# Questions at the Interface of a LytTR-Domain Binder

The target is the LytTR family transcriptional regulator DNA-binding domain-containing protein from *Faecalibacillus intestinalis*.

Target sequence: MNDMIFDSLIVQPFYFIRKDNFDRDMKIACTLIQKYINKNHKIITFDFNGKKTAIQLSDIIYLESFLHEITIHAPFNDYKYSSTFNKMMSLINSTNIIRIQKSYAVNLFWVKEIYKEELLLRNGVTLKIGKKYQQDVLASYKEYLLK

Starting binder design: MTKEEKSKVADILVIEVKKGVFKLMDEQGQDYVNISLPDIPLIFYKKAKELGVEPEDVHTILQMFLEKQINAKDN

Predicted starting complex, target first:
């Protein structure tokens, strides 16, 4: 438990929002958020059964594959498509969305804490990191934080 | 939804997100909070759902919300 907090502090930047300085602290934080969203602006369009859905790349929290169905977990909605995992990852084509096991990929923007064998997402979900993926996941997260 | 209606919803969300951030401070017994960049959008999305914002409008309203926070008057 303490190791989780310690690892998180090493890797994640934090911003203060103070009650006495709320408007200015929020202005700074929201400026950074807007810049991040604008830099990561990409709309991915899916067409399934004649219905088109557009998803902004920055809204993808994580992907889940089950029985030829991909679930895209986003903060406002979940989206389900008949696709292979490899095809979906190629469509997304983002260095910020990485595979963490055979059936899961995560958006590094939404990672709250990362450990050797699992990670915690900011929506409260915990996902296991596959043994074959652990080294690549840690390296990718380290490189993401240097951006 | 018209641009004017979305802007009014964004004005409401400025207030509701402030309430959400203050709630985090109160829960920790502090006059500040440490947050990461996605925490503010998460509070925004939660409050937007509570207001009944539709998925096709939510990103435009988020951009309006961010612009209002960035351009807020100094006191």
């Amino acid at each position: 438990m303490n190791d989780m907090i310690f690892d998180s502090l090493i890797v994640q930047p934090f911003y203060f929002i103070r009650k006495d300085n709320f408007d200015r602290d929020m202005k700074i934080a929201c400026t950074l958020i807007q810049k991040y969203i604008n830099k990561n602006h990409k709309i991915i369009t899916f067409d399934f059964n004649g219905k088109k859905t557009a998803i902004q790349l920055s809204d993808i929290i994580y992907l889940e594959s089950f029985l030829h169905e991909i679930t895209i977990h986003a903060p406002f909605n979940d989206y389900k498509y008949s696709s292979t995992f490899n095809k979906m990852m190629s469509l997304i084509n983002s260095t910020n969305i990485i595979r963490i096991q055979k059936s899961y990929a995560v958006n590094l923007f939404w990672v709250k804490e990362i450990y050797k064998e699992e990670l915690l997402l900011r929506n409260g979900v915990t996902l296991k990191i596959g043994k074959k993926y652990q080294q690549d996941v840690l390296a990718s997260y380290k490189e993401y934080l240097l951006k | 939804m018209t641009k004017e209606e979305k802007s009014k919803v964004a004005d409401i969300l400025v207030i509701e997100v402030k309430k959400g951030v203050f709630k985090l401070m109160d829960e920790q017994g502090q006059d500040y909070v440490n947050i990461s960049l996605p925490d503010i959008p998460l509070i925004f999305y939660k409050k937007a759902k509570e207001l009944g914002v539709e998925p096709e409008d939510v990103h435009t309203i988020l951009q309006m919300f961010l612009e209002k926070q960035i351009n807020a008057k100094d006191n």

Every structure and every binding outcome described here is a computed prediction, not a laboratory measurement.

## The binder's strand and its C-terminal tail

Asn34 sits on the binder's only strand, where it packs against the target's Phe14 and Phe16. What happens if N34L puts a greasy side chain between those two rings?

Predicted binding is unchanged, and the starting design remains the incumbent. Leu34 keeps both phenylalanines and adds the target's Tyr15. The extra contact suits a hydrophobic side chain, but it probably adds little to what Asn34 already provides.

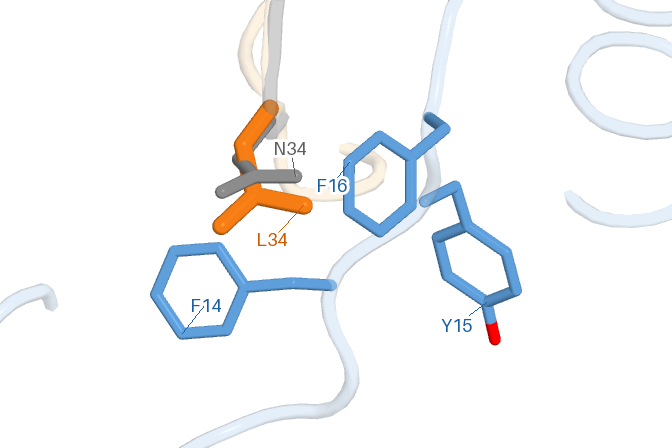
Close-up of N34L beside the target's Phe14, Tyr15 and Phe16, with the old side chain gray, the new one orange and the target's residues blue. Only one of the repeated predictions is pictured each time, with dashes for its possible hydrogen bonds; the description keeps to bonds found in a majority of the models.

Asp74 lies in the loose tail after the binder's third helix, in slight contact with the target's Arg24 and Lys27. Does its negative charge matter there, or can D74Q remove it freely?

The swap is predicted to leave affinity about where it was, so the incumbent stands. Gln74 keeps only a faint touch on Arg24. An acid near two basic residues sounds useful, but the contact is probably too slight to count for much.

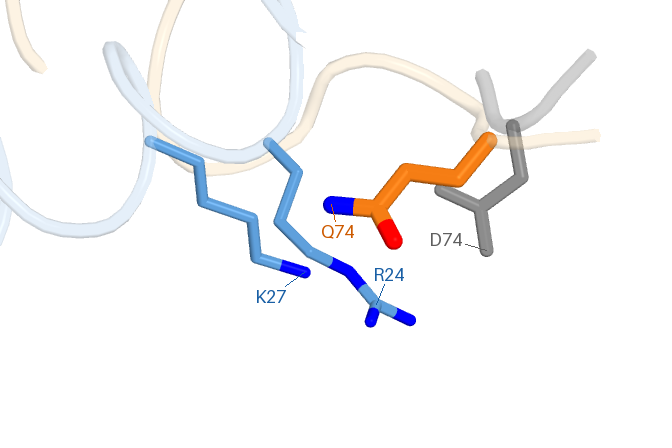
Close-up of D74Q beside the target's Arg24 and Lys27.

## Helix 2, the tail and the strand

Tyr45, on the binder's second helix, hydrogen-bonds to the target's Asp59 and packs against Pro75 and Phe76. Can Y45Q, which is still polar but no longer aromatic, do the same job?

This mutation is expected to reduce affinity, and the incumbent is kept. Gln45 still rests on Pro75 and Phe76, but the hydrogen bond to Asp59 is gone. Elsewhere, the binder's Pro38 loses its packing on the target's Trp110. The missing hydrogen bond is a likely part of the cost.

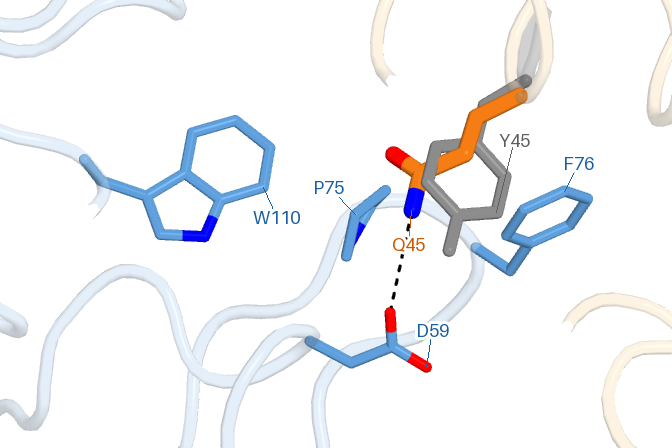
Close-up of Y45Q beside the target's Asp59, Pro75, Phe76 and Trp110.

Back in the tail, Ala72 just grazes the target's Lys27. Might A72E find a partner in that lysine?

Predicted binding does not move, and the incumbent stays. Glu72 ends up near the target's Asp23, a residue of the same charge, rather than pairing with Lys27. That is poor company for an acid, though the tail's loose contact may keep the penalty small.

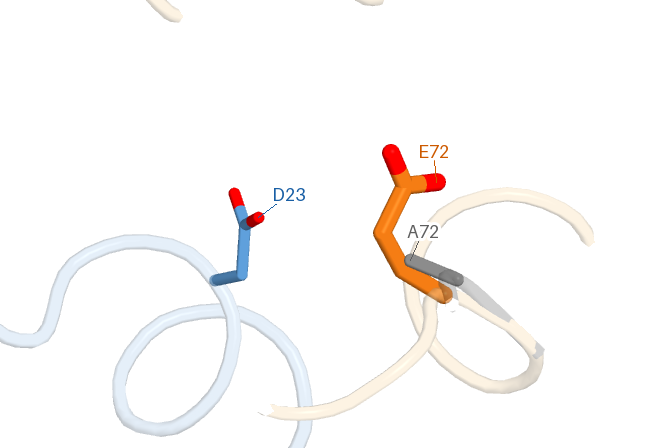
Close-up of A72E beside the target's Asp23.

Now take three mutations at once: N34Y/K49G/V58T. Asn34 packs on the target's Phe14 and Phe16, while Lys49 on helix 2 and Val58 on helix 3 both pack on Phe76. What does the set do together?

Predicted binding is weaker, and none of the three is carried forward. Tyr34 and Thr58 keep their predecessors' contacts, whereas Gly49 has almost nothing left to offer Phe76. Pro38 also loses Trp110 again. Losing the side chain at 49 may contribute, but the set cannot be divided into separate effects.

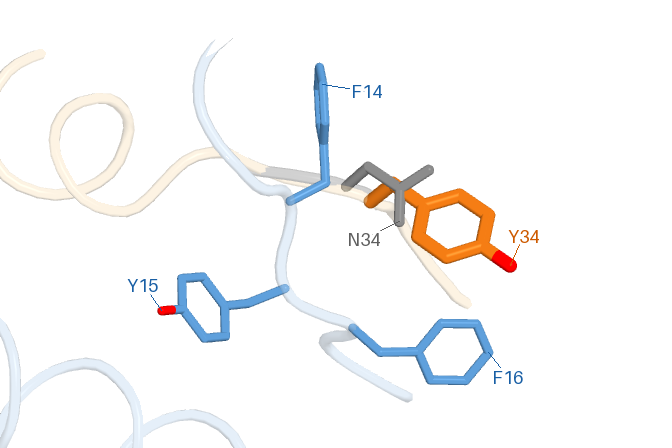
Close-up of N34Y beside the target's Phe14, Tyr15 and Phe16.

## Helix 3 and its neighbors

Gln63, on the third helix, lightly touches the target's Gln34 and Ile37. How much does its length matter if Q63N trims it by one carbon group?

No change is predicted, and the incumbent keeps its glutamine. Asn63 has no lasting contact with the target. The shorter side chain probably falls short, giving up a contact that was slight to begin with.

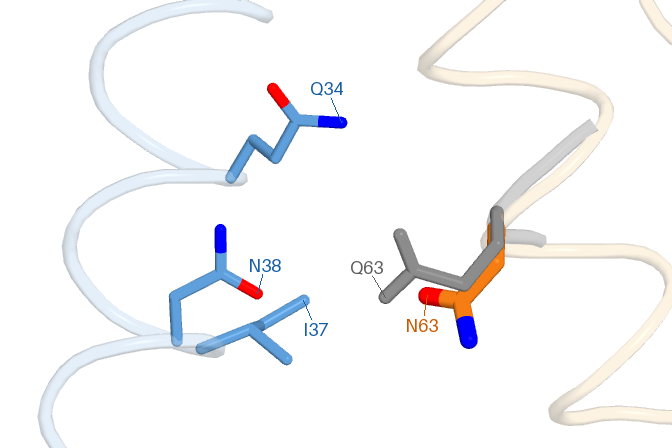
Close-up of Q63N beside the target's Gln34, Ile37 and Asn38.

Consider another trio, I15E/N34P/H59R. Ile15 on helix 1 has no stable target contact, Asn34 packs on Phe14 and Phe16, and His59 on helix 3 packs on Gln56 and Asp59 while hydrogen-bonding to Asp59. What would you expect?

Predicted binding is improved, and all three mutations enter the new incumbent. Glu15 still meets nothing on the target, and Pro34 keeps both phenylalanines. Arg59 forms a salt bridge with Asp59 and a hydrogen bond to Ser58. Gln63 gains a hydrogen bond to Gln34, while Val33 loses packing on Ile17 and Leu66 loses packing on Gln34. A positive side chain suits Asp59, but the gain belongs to the trio, not demonstrably to Arg59.

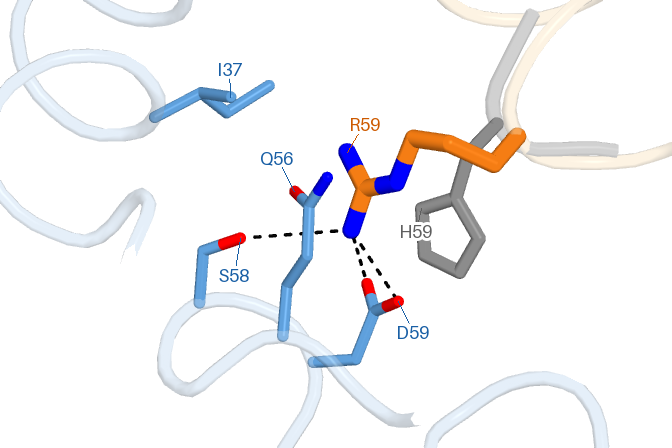
Close-up of H59R beside the target's Ile37, Gln56, Ser58 and Asp59.

## Around Phe76 and across helix 3

In this incumbent, the side chain of Lys49 packs on the target's Phe76 and hydrogen-bonds to that residue's backbone. Does K49R, which keeps the positive charge but changes the group carrying it, make a difference?

It is expected to enhance affinity, and Arg49 joins the incumbent. The new side chain still packs on Phe76 and now hydrogen-bonds to the backbones of both Pro75 and Phe76. Val53 nearby gives up its packing on Phe76. Arginine's greater capacity for hydrogen bonding is a plausible reason for the gain.

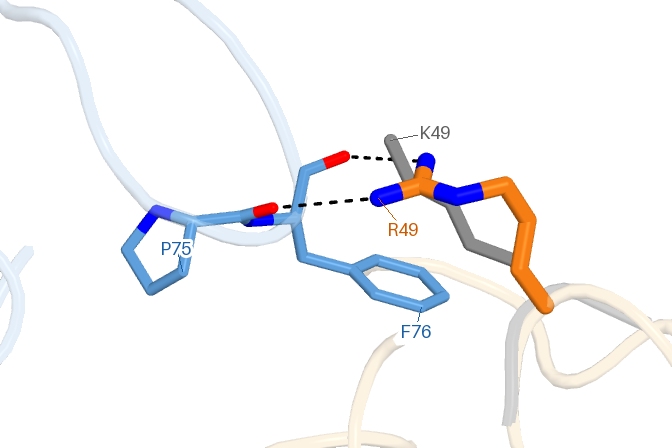
Close-up of K49R beside the target's Pro75 and Phe76.

Leu62 on helix 3 makes only glancing contact with the target's Ile37. Is L62A, then, a harmless trim?

Predicted binding is reduced, and Leu62 stays. Ala62 no longer reaches the target in any lasting way. Lost hydrophobic bulk is the likeliest reason, although so faint a contact does not fully explain the drop.

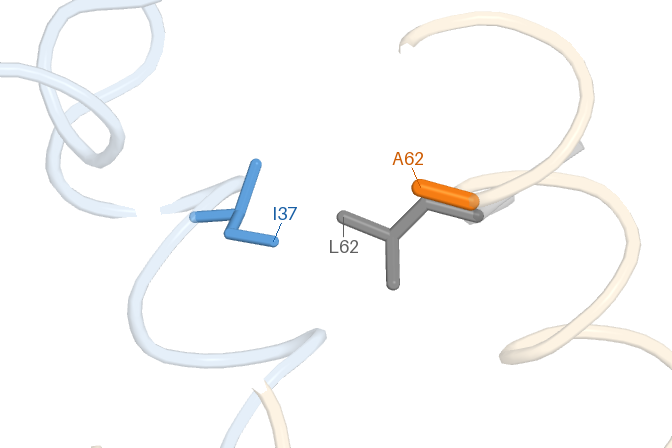
Close-up of L62A beside the target's Ile37.

Glu67, also on helix 3, has no stable contact with the target. What does E67Q do by removing its charge?

Predicted binding holds level, and the incumbent is unaltered. Gln67 brushes the target's Gln34 and little more. With no clear partner for the charge, its removal probably costs nothing noticeable.

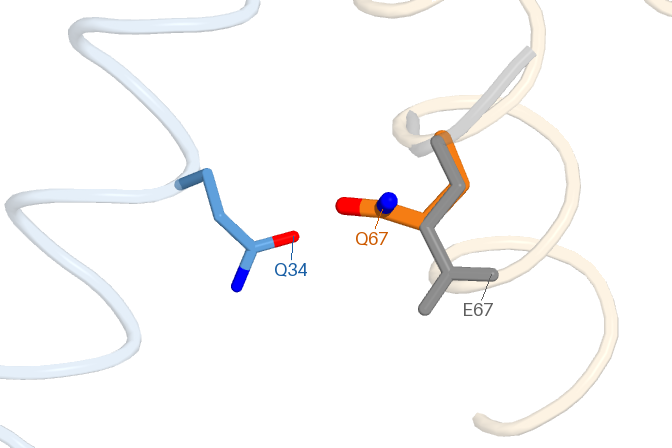
Close-up of E67Q beside the target's Gln34.

## The hydrophobic face of helix 2

Three mutations now fall on one helix: L37Q/I40L/Y45L. Leu37 packs on the target's Tyr15, Ala29, Leu32, Ile33 and Phe109, and Ile40 packs on Met26 and Ile33. Tyr45 bonds to Asp59 and packs on Pro75 and Phe76. How does the interface respond?

Predicted binding is far weaker, and the incumbent keeps all three original residues. Gln37 loses every stable target contact, Leu40 preserves those of Ile40, and Leu45 retains only Pro75. Val21, Pro34 and Gln63 each lose a contact too. A polar side chain fits poorly among so many hydrophobic neighbors, so L37Q is a natural suspect, but the loss is shared by the set.

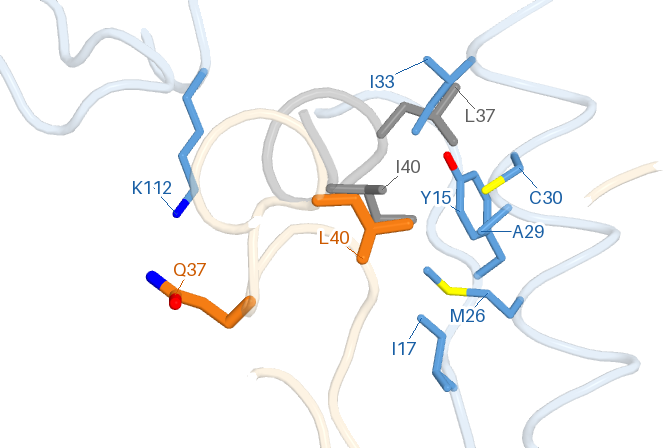
Close-up of L37Q and I40L beside the target's Tyr15, Ile17, Met26, Ala29, Cys30, Ile33 and Lys112.

Gln63 on helix 3 now hydrogen-bonds to the target's Gln34. Would Q63R, longer and charged, hold on to that partner?

Affinity is predicted to stay the same, and the glutamine remains in the incumbent. Arg63 finds no lasting target contact, so the hydrogen bond disappears. That bond probably contributes little.

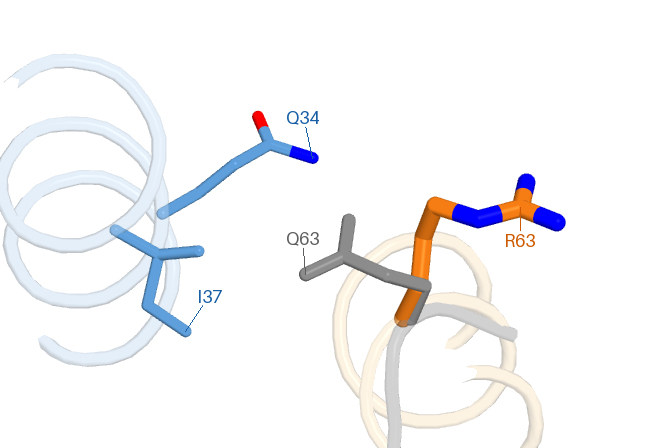
Close-up of Q63R beside the target's Gln34 and Ile37.

Pro41 on helix 2 packs against the target's Ile33. What might P41I, a larger hydrophobic side chain, change?

Predicted binding is stronger, and Ile41 becomes part of the incumbent. It keeps Ile33 and adds Phe109 and Trp110. The broader hydrophobic contact is a likely source of the gain.

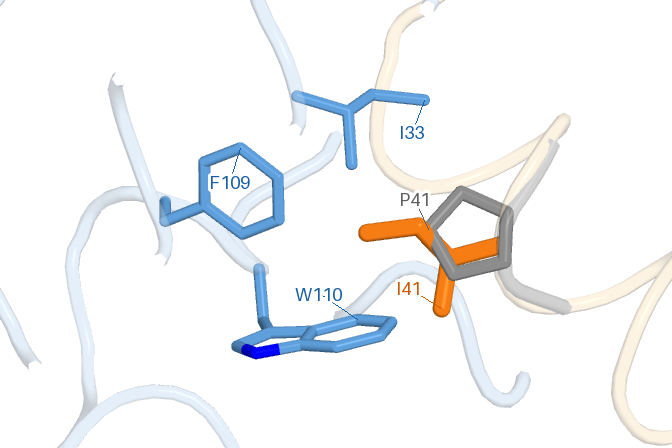
Close-up of P41I beside the target's Ile33, Phe109 and Trp110.

## Helix 3 against the target's helix

Phe65 on helix 3 makes slight contact with the target's Cys30. Can F65K exchange its aromatic ring for a charged chain?

The exchange is expected to reduce affinity, and Phe65 is retained. Lys65 touches Cys30 just as lightly, while Arg59 loses a hydrogen bond to Gln56. Giving up a hydrophobic ring may hurt, but the contacts explain the result only in part.

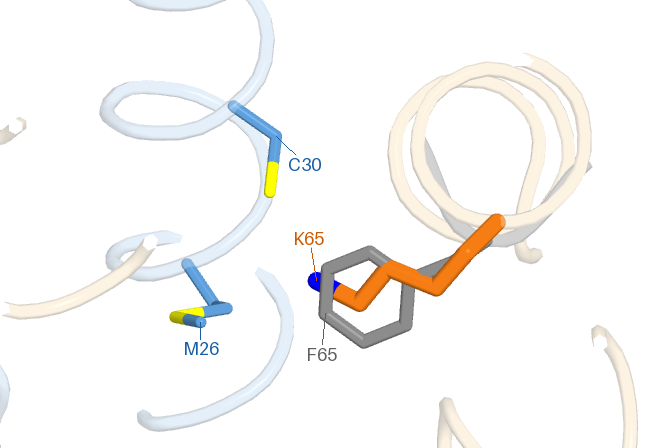
Close-up of F65K beside the target's Met26 and Cys30.

What of I41P/R49K/I70Q? Ile41 packs on Ile33, Phe109 and Trp110. Arg49 packs on Phe76 and hydrogen-bonds to the backbone of Pro75. Ile70, near the end of helix 3, packs on Cys30, Thr31 and Gln34.

Predicted binding falls heavily, and the incumbent is untouched. Pro41 keeps only Ile33, and Lys49 bonds to the backbone of Phe76 instead of Pro75. Gln70 retains all three of its neighbors, and Val53 regains Phe76. The lost hydrophobic contact at 41 probably contributes, but the share owed to I70Q is unknown.

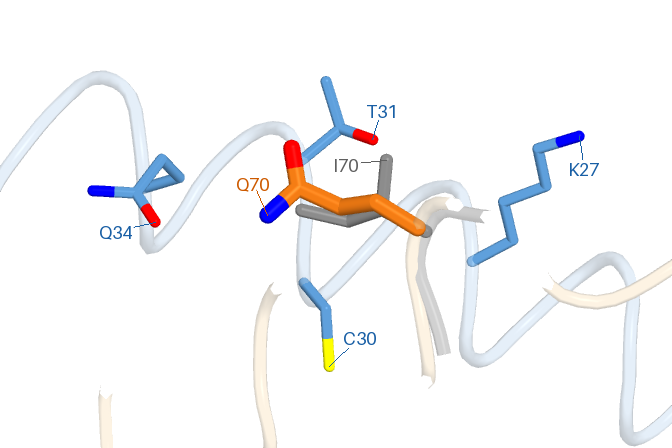
Close-up of I70Q beside the target's Lys27, Cys30, Thr31 and Gln34.

Leu62 still only skims Ile37. Does L62Y, adding an aromatic ring, turn that into something useful?

Predicted binding is unchanged, and Leu62 stays in the incumbent. Tyr62 does pack on Ile37, yet the fuller contact brings no predicted gain. Perhaps leucine already supplies enough hydrophobic bulk.

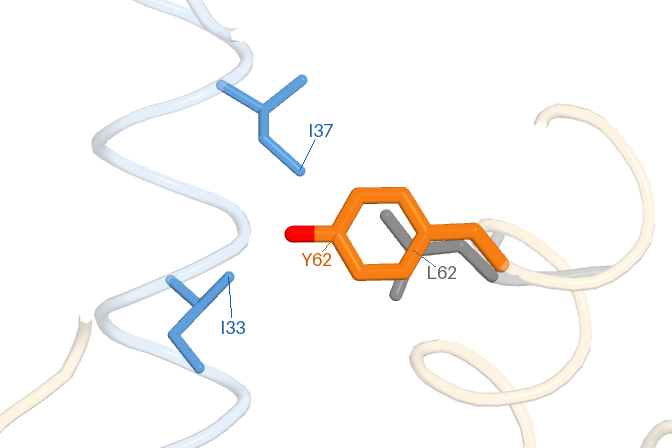
Close-up of L62Y beside the target's Ile33 and Ile37.

The overall best is therefore the incumbent carrying I15E, N34P, H59R, K49R and P41I. Its predicted binding is far stronger than the starting design's.

Final binder design: MTKEEKSKVADILVEEVKKGVFKLMDEQGQDYVPISLPDIILIFYKKARELGVEPEDVRTILQMFLEKQINAKDN

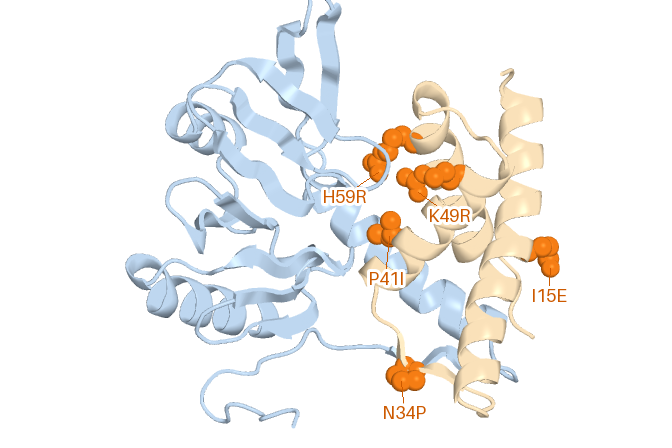
The whole final complex, with the target pale blue, the binder pale orange and the side chains that differ from the start shown as orange spheres.

## What this target wants from a binder

The predictions favor a hydrophobic helix 2. Leu37, Ile40 and Ile41 cover the target's Ile33, with Leu37 and Ile41 also reaching Phe109. Isoleucine is favored over proline at 41, while a polar residue at 37 looks risky, though it was tried only in company.

Near Asp59 and Phe76, the favored side chains combine packing with polar bonds: tyrosine at 45 and arginine at 49. Arginine at 59 suits Asp59 chemically, but its benefit is not isolated.

On helix 3, the predictions favor keeping hydrophobic bulk at 62 and an aromatic ring at 65. Position 63 tolerates change, as do 67, 72 and 74 in the swaps tried. On the strand, 34 accepts leucine without a predicted change, and proline sits there in the best design. Asp31, Val33 and Ile35 pair with the target through their backbones, and Asp39 forms a salt bridge with Arg122. None of these four was varied, so their importance is inferred from contacts alone.

What to avoid, then, is trimming or adding charge where helix 3 is hydrophobic, and giving up Tyr45's bond to Asp59.